Designing a minibinder for a thioredoxin-like fold protein

The target is a thioredoxin-like fold domain-containing protein from Gammaproteobacteria.

Target sequence: MAFITMVKKLGRDGQPCAKCRDVEARMRREGLFEQIDRVVVAQEGDLDSEGMRLAQIYQVERAPFFLVADSNGDVQIYTVYFKLLREVLRPAETKRSIPPGPLFNPSLVN

Starting binder sequence: NRIRRIMKRLLRALFEAQAEIRWYAIKARRSGDEEGAERLERRLREVRRIFRSLLRRLKEYEERQQ

The two are predicted to dock like this:
């Protein structure tokens, strides 16, 4: 049972970074974006933007990232979308096959 | 559903409050204000408890709506 925050980085031009756009588009195509409870902006050049403050609090240097709060009050940090998908968004649909990842299948691209 | 929407808004506000309190507790501790940091950390635990309870209630509510 989780409360999911997505943090997106916006460049100085106000556009989301390329990875942020790709991940969000994928979530929308797969009908998974509705599981995101909150979207927060890390504005490049504005250290007081909420997303930049969250990145500092949780010591995250990548975007997009996800904060997953469970009912015990613990927050798990996800910087790799496939891990978020496997562990949070579709745990029951994560396949019978071994999950993709560098530890088990080094030929996969991150 | 209005009740579900209200609960989600409350959860959002409580998550924001936790992040704010944590931010200022970190700043207080780094500036040597240990008593201020401890006070904020106690407040954080109170808000987290409320967040936890509400999140649990929302999931129970959603299960009953199926």

Every structure and binding outcome here comes from prediction, and none has been measured.

The first trial, E16D in the binder's first helix, is predicted to be neutral. It shortens an acidic side chain while keeping its charge. Neither version docks in a reliable position, so no contacts can be assigned, and the starting design remains the parent.

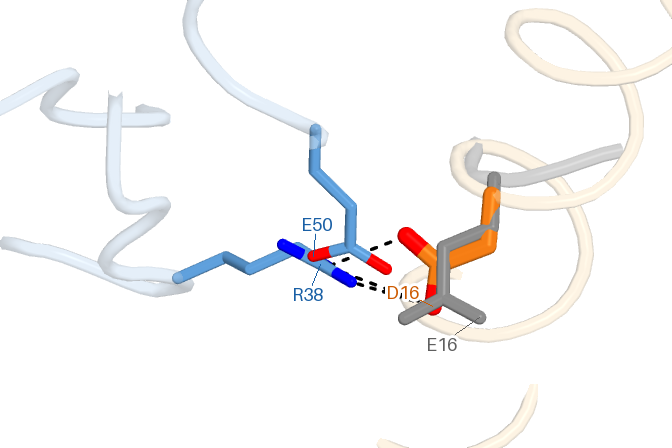
E16D with target R38 and E50, showing the old side chain in gray, the new one in orange and target residues in blue. Only one of the repeated predictions is pictured each time, with dashes for its possible hydrogen bonds; only those that persist from model to model count as bonds in the text.

K59W, in the second helix, is expected to leave affinity about the same. A large aromatic ring in place of a flexible cation still yields no dependable pose, and the mutation is dropped.

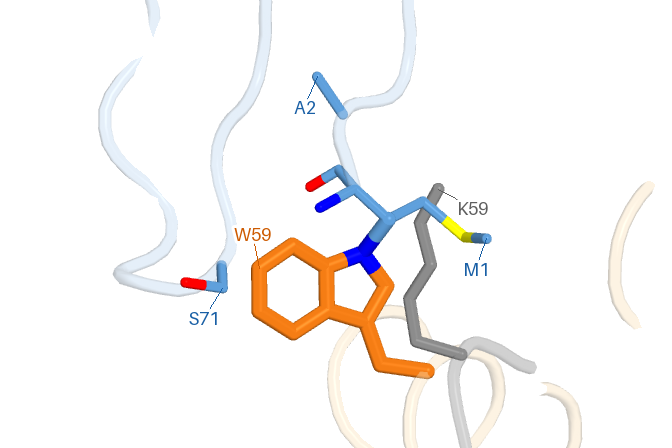
K59W with target M1, A2 and S71.

R30K, in the first helix, is also predicted to be neutral. One positive side chain replaces another, the binder's placement stays uncertain, and the parent is unchanged.

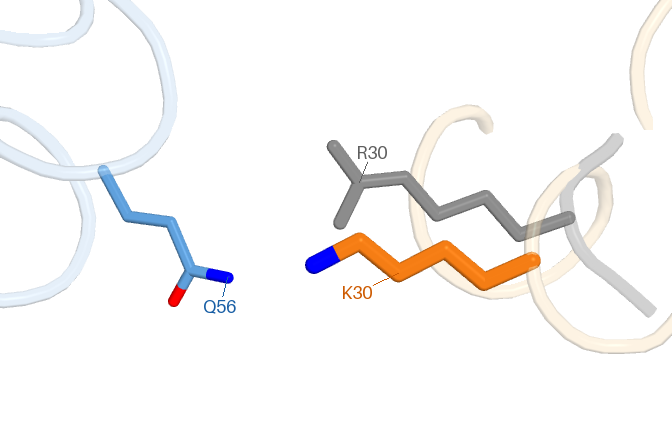
R30K with target Q56.

Together, K8R and F15K in the first helix are expected to hurt, and both are discarded. Trading an aromatic ring for a charge is the more drastic change, but without a reliable pose or separate trials, neither mutation can be blamed.

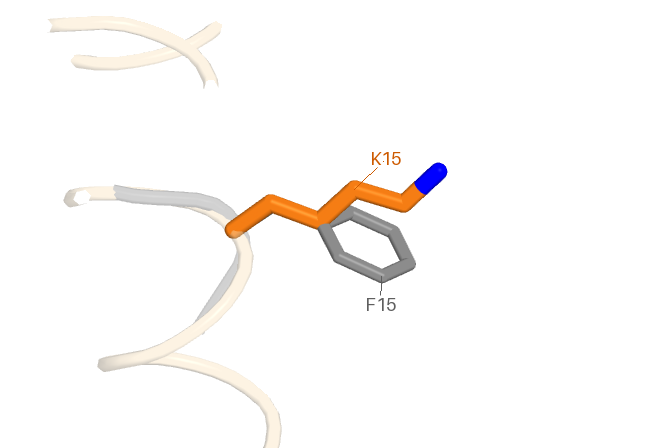
F15K, with the old binder overlaid on the new pose and no target residue near enough to draw.

With L55M in the second helix, the binder is predicted to bind far more tightly. A credible complex now appears, with M55 lying against target M1, A2, F3 and S71. Methionine is hydrophobic like leucine but longer and unbranched, which may let it fit between the target's N-terminus and the loop bearing S71. This design becomes the parent.

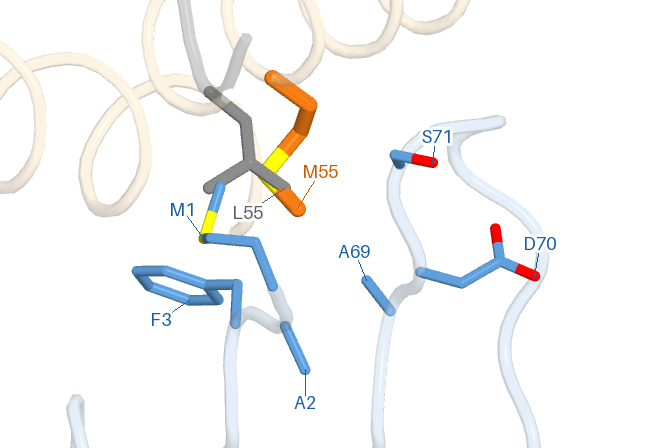
L55M with target M1, A2, F3, A69, D70 and S71.

W23Y, in the first helix, is predicted to be deleterious. The tryptophan rests on R53, Q56 and I57 of a target helix, whereas tyrosine keeps only R53 and I57. Elsewhere, binder E62 gains contact with target M1 and binder R12 loses target F3. The smaller ring probably covers the helix less well, and W23 stays.

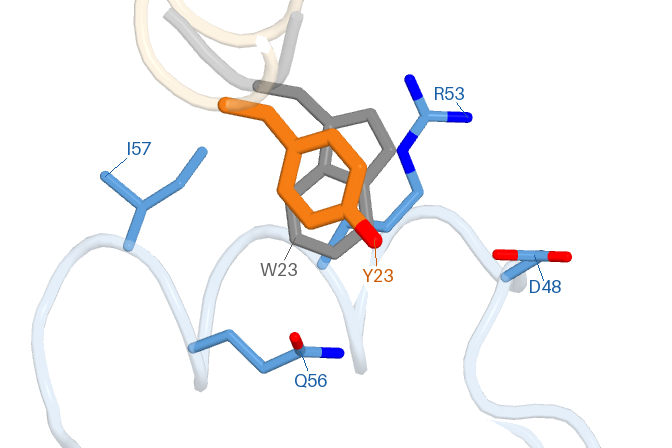
W23Y with target D48, R53, Q56 and I57.

Pairing W23Y with R48Q in the second helix is likewise expected to reduce affinity. Tyrosine now forms a hydrogen bond to target D48 but again misses Q56. Binder R48 has a salt bridge to target D74 and a hydrogen bond to the G73 backbone, and glutamine keeps neither. Since W23Y is unfavorable alone, the cost of R48Q is unclear. Neither is kept.

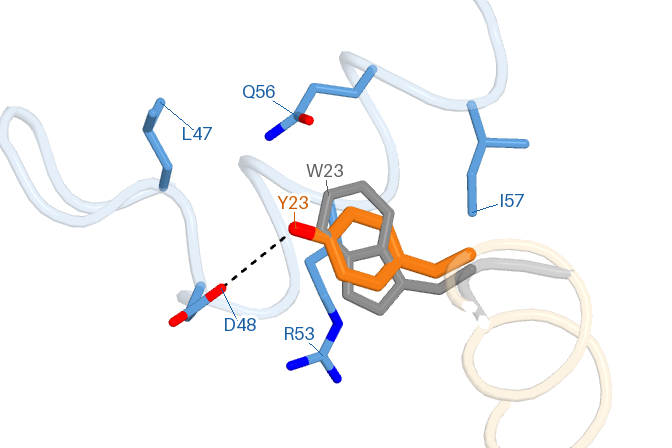
W23Y with target L47, D48, R53, Q56 and I57.

The combination of N1D, at the binder's N-terminus, and I26M, in the first helix, is expected to enhance affinity. Position 1 has no lasting target contact as either residue. Position 26 shifts from target I57 to Q56, and binder E62 gains contact with target M1. Methionine's reach may suit the target helix, or aspartate may stabilize the start of the binder's own helix. The trial cannot separate these effects, and both mutations enter the parent.

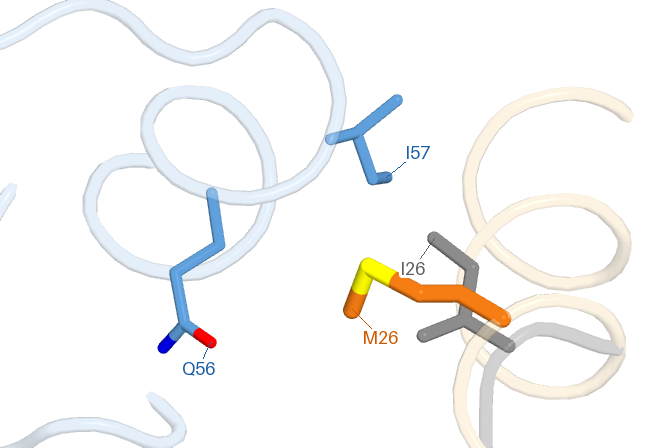
I26M with target Q56 and I57.

A binder carrying K8A and E16F, both in the first helix, is predicted to bind far more weakly. In the parent, K8 forms a salt bridge with target D37, while E16 lies against target R38 and pairs with its charge, though close to the acidic E50. With both charges removed, the model no longer settles on a pose. The damage cannot be divided between the mutations, and both are rejected.

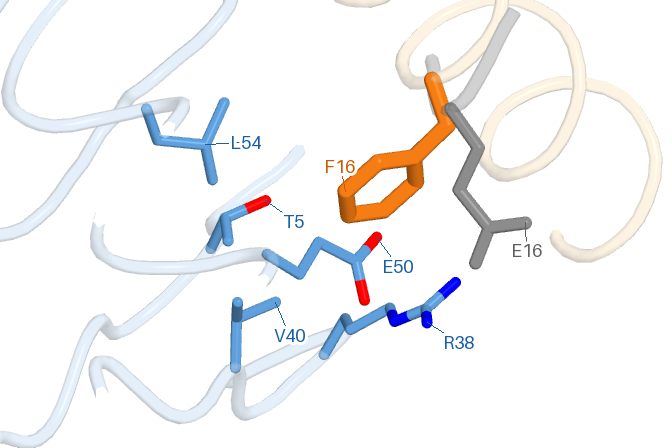
E16F with target T5, R38, V40, E50 and L54.

E16R alone is predicted to be beneficial. Arginine still touches target R38, but replaces the salt bridge with a close approach of like charges. In exchange, the repulsion between E16 and target E50 disappears, as does one between binder R12 and R38. That relief may outweigh the loss, although the contacts do not fully explain the result. R16 is carried forward.

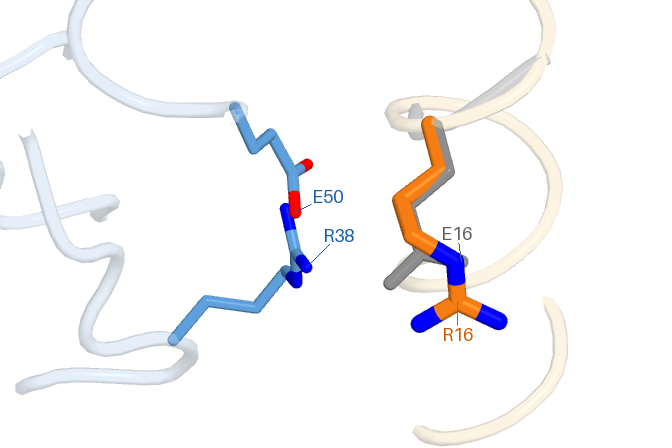
E16R with target R38 and E50.

K8N is expected to hurt. The short, neutral asparagine gives up the salt bridge to target D37 and finds no other steady partner. This suggests that position 8 needs reach and positive charge, and the parent keeps its lysine.

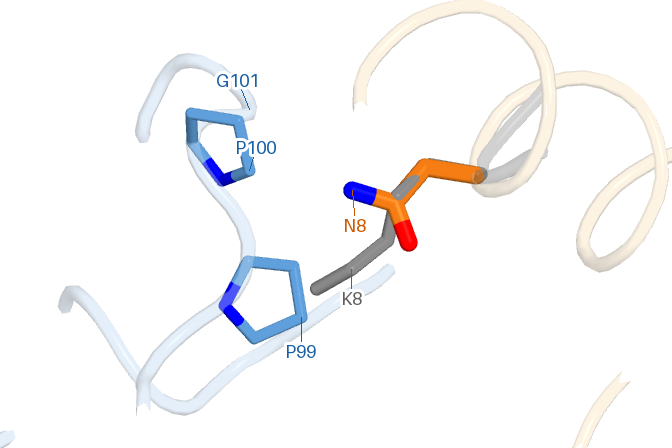
K8N, with the old binder overlaid on the new pose, and target P99, P100 and G101.

Introducing L11P and A19V into the first helix is expected to reduce affinity sharply. Proline loses the leucine's contact with target F3, and binder F51 and M55 lose target F3 and M1, respectively. Valine sits against target L54, where alanine only grazes L54 and I57, and binder M26 gains I57. Proline's tendency to disrupt helices is a plausible cause, but valine is not tested alone. Both are discarded.

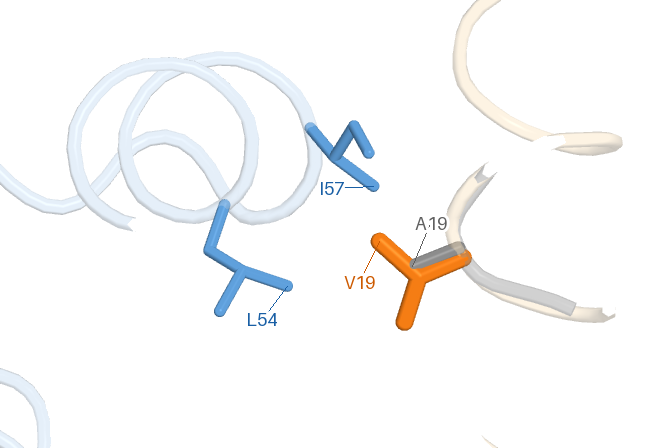
A19V with target L54 and I57.

E62A, late in the second helix, is predicted to make little difference. Glutamate leans on target M1 and alanine hardly reaches it, so this peripheral contact appears to contribute little. The parent retains E62.

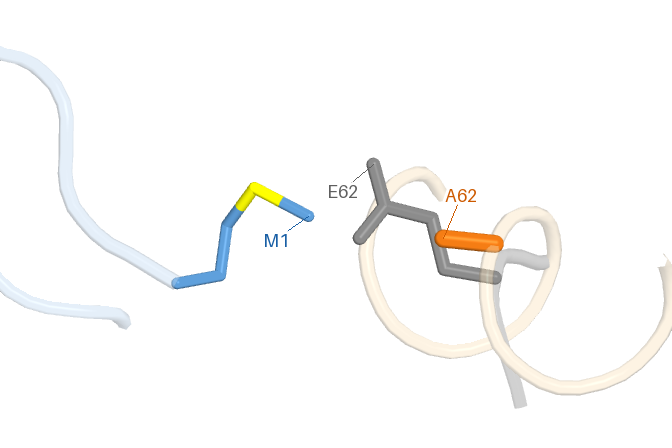
E62A with target M1.

With R12H in the first helix, the binder is predicted to bind more weakly. Histidine keeps the arginine's packing against target F3 and R38 and even adds a hydrogen bond to R38. The contacts do not account for the outcome, though a ring may fit here less well than a long, flexible chain. R12 stays.

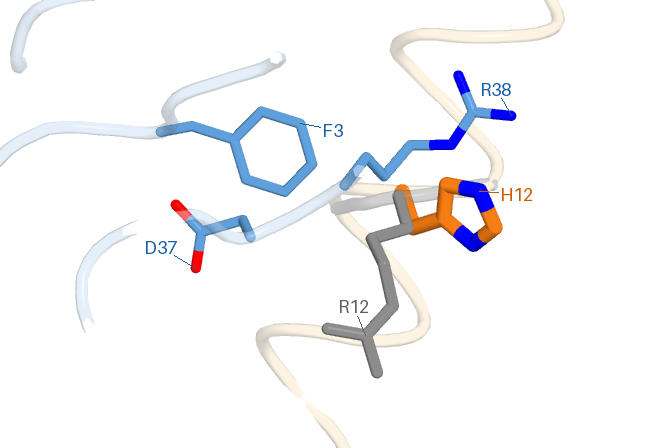
R12H with target F3, D37 and R38.

Q18R, also in the first helix, is expected to help. Glutamine has no persistent partner, whereas the longer arginine donates a hydrogen bond to the backbone of target G73. Binder F15 gains contact with target V75, M26 with I57, and R56 forms a hydrogen bond to N72, while binder R48 loses its salt bridge to D74. The new anchor may seat the whole binder more snugly. This design becomes the parent.

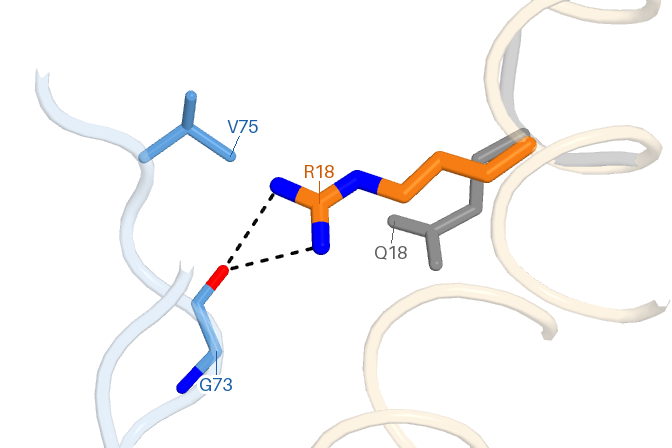
Q18R with target G73 and V75.

R22M, one turn further along, is predicted to be neutral. Methionine preserves the packing on target I57 but cannot make arginine's hydrogen bond to that residue's backbone. Binder M55 gains target D70, while F15 loses V75 and M26 loses I57. The hydrogen bond seems dispensable, but the mutation offers no advantage and is not adopted.

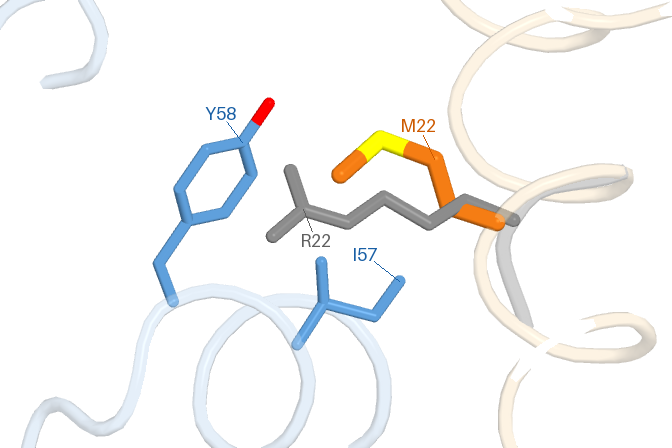
R22M with target I57 and Y58.

R12W is predicted to be strongly deleterious. Tryptophan still touches target F3 and R38, but lacks the hydrogen bond that arginine makes to the D37 backbone in this parent. Binder F15 loses target V75 and F51 loses F3, although M55 gains D70. As with histidine, a rigid ring seems a poor fit, and this larger one may disturb the neighboring hydrophobic packing. The mutation is rejected.

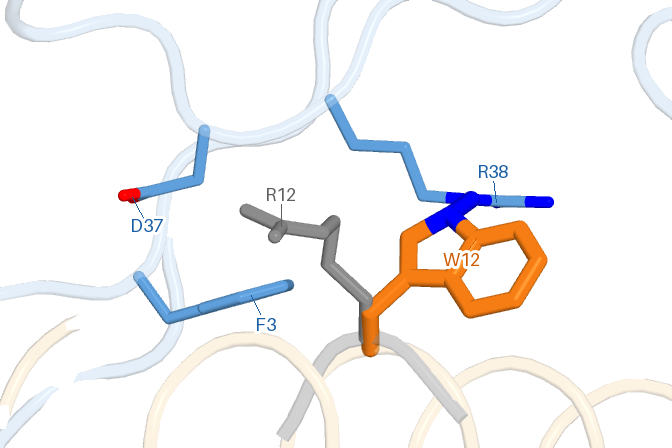
R12W with target F3, D37 and R38.

The best design overall is the parent established by Q18R. It carries N1D, E16R, Q18R, I26M and L55M, has a confidently modelled interface, and is predicted to bind far more tightly than the starting design.

Final binder sequence: DRIRRIMKRLLRALFRARAEIRWYAMKARRSGDEEGAERLERRLREVRRIFRSLMRRLKEYEERQQ

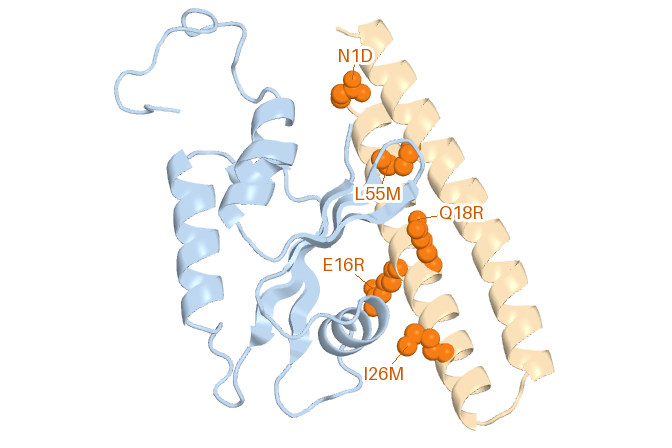
The final complex, with the target in pale blue, the binder in pale orange and side chains that differ from the start as orange spheres.

The predictions favor a binder that surrounds target F3 with hydrophobic side chains. Binder L11, F15, F51 and M55 do this, with F15 extending to target L67 and V75, and F51 to A69 and G73. Methionine at 55 is the clearest single gain, and binder L58 and K59 cover the nearby target M1. On the target helix bearing R53, Q56 and I57, the models prefer the broad ring of tryptophan at binder position 23, flanked by a long side chain at 22, either arginine or methionine, and by M26.

Around this packing, the predictions favor long, positive side chains: K8 for target D37, R12 for F3, R38 and the D37 backbone, R16 near R38 and E50, and R18 for the G73 backbone. Binder R52 and R56 also meet target N72, though neither is tested by mutation. The changes to avoid are a short neutral residue at 8, histidine or tryptophan at 12, tyrosine at 23 and, probably, proline within the first helix. An added hydrogen bond does not guarantee a better prediction, so each mutation is best judged along with the contacts it shifts elsewhere.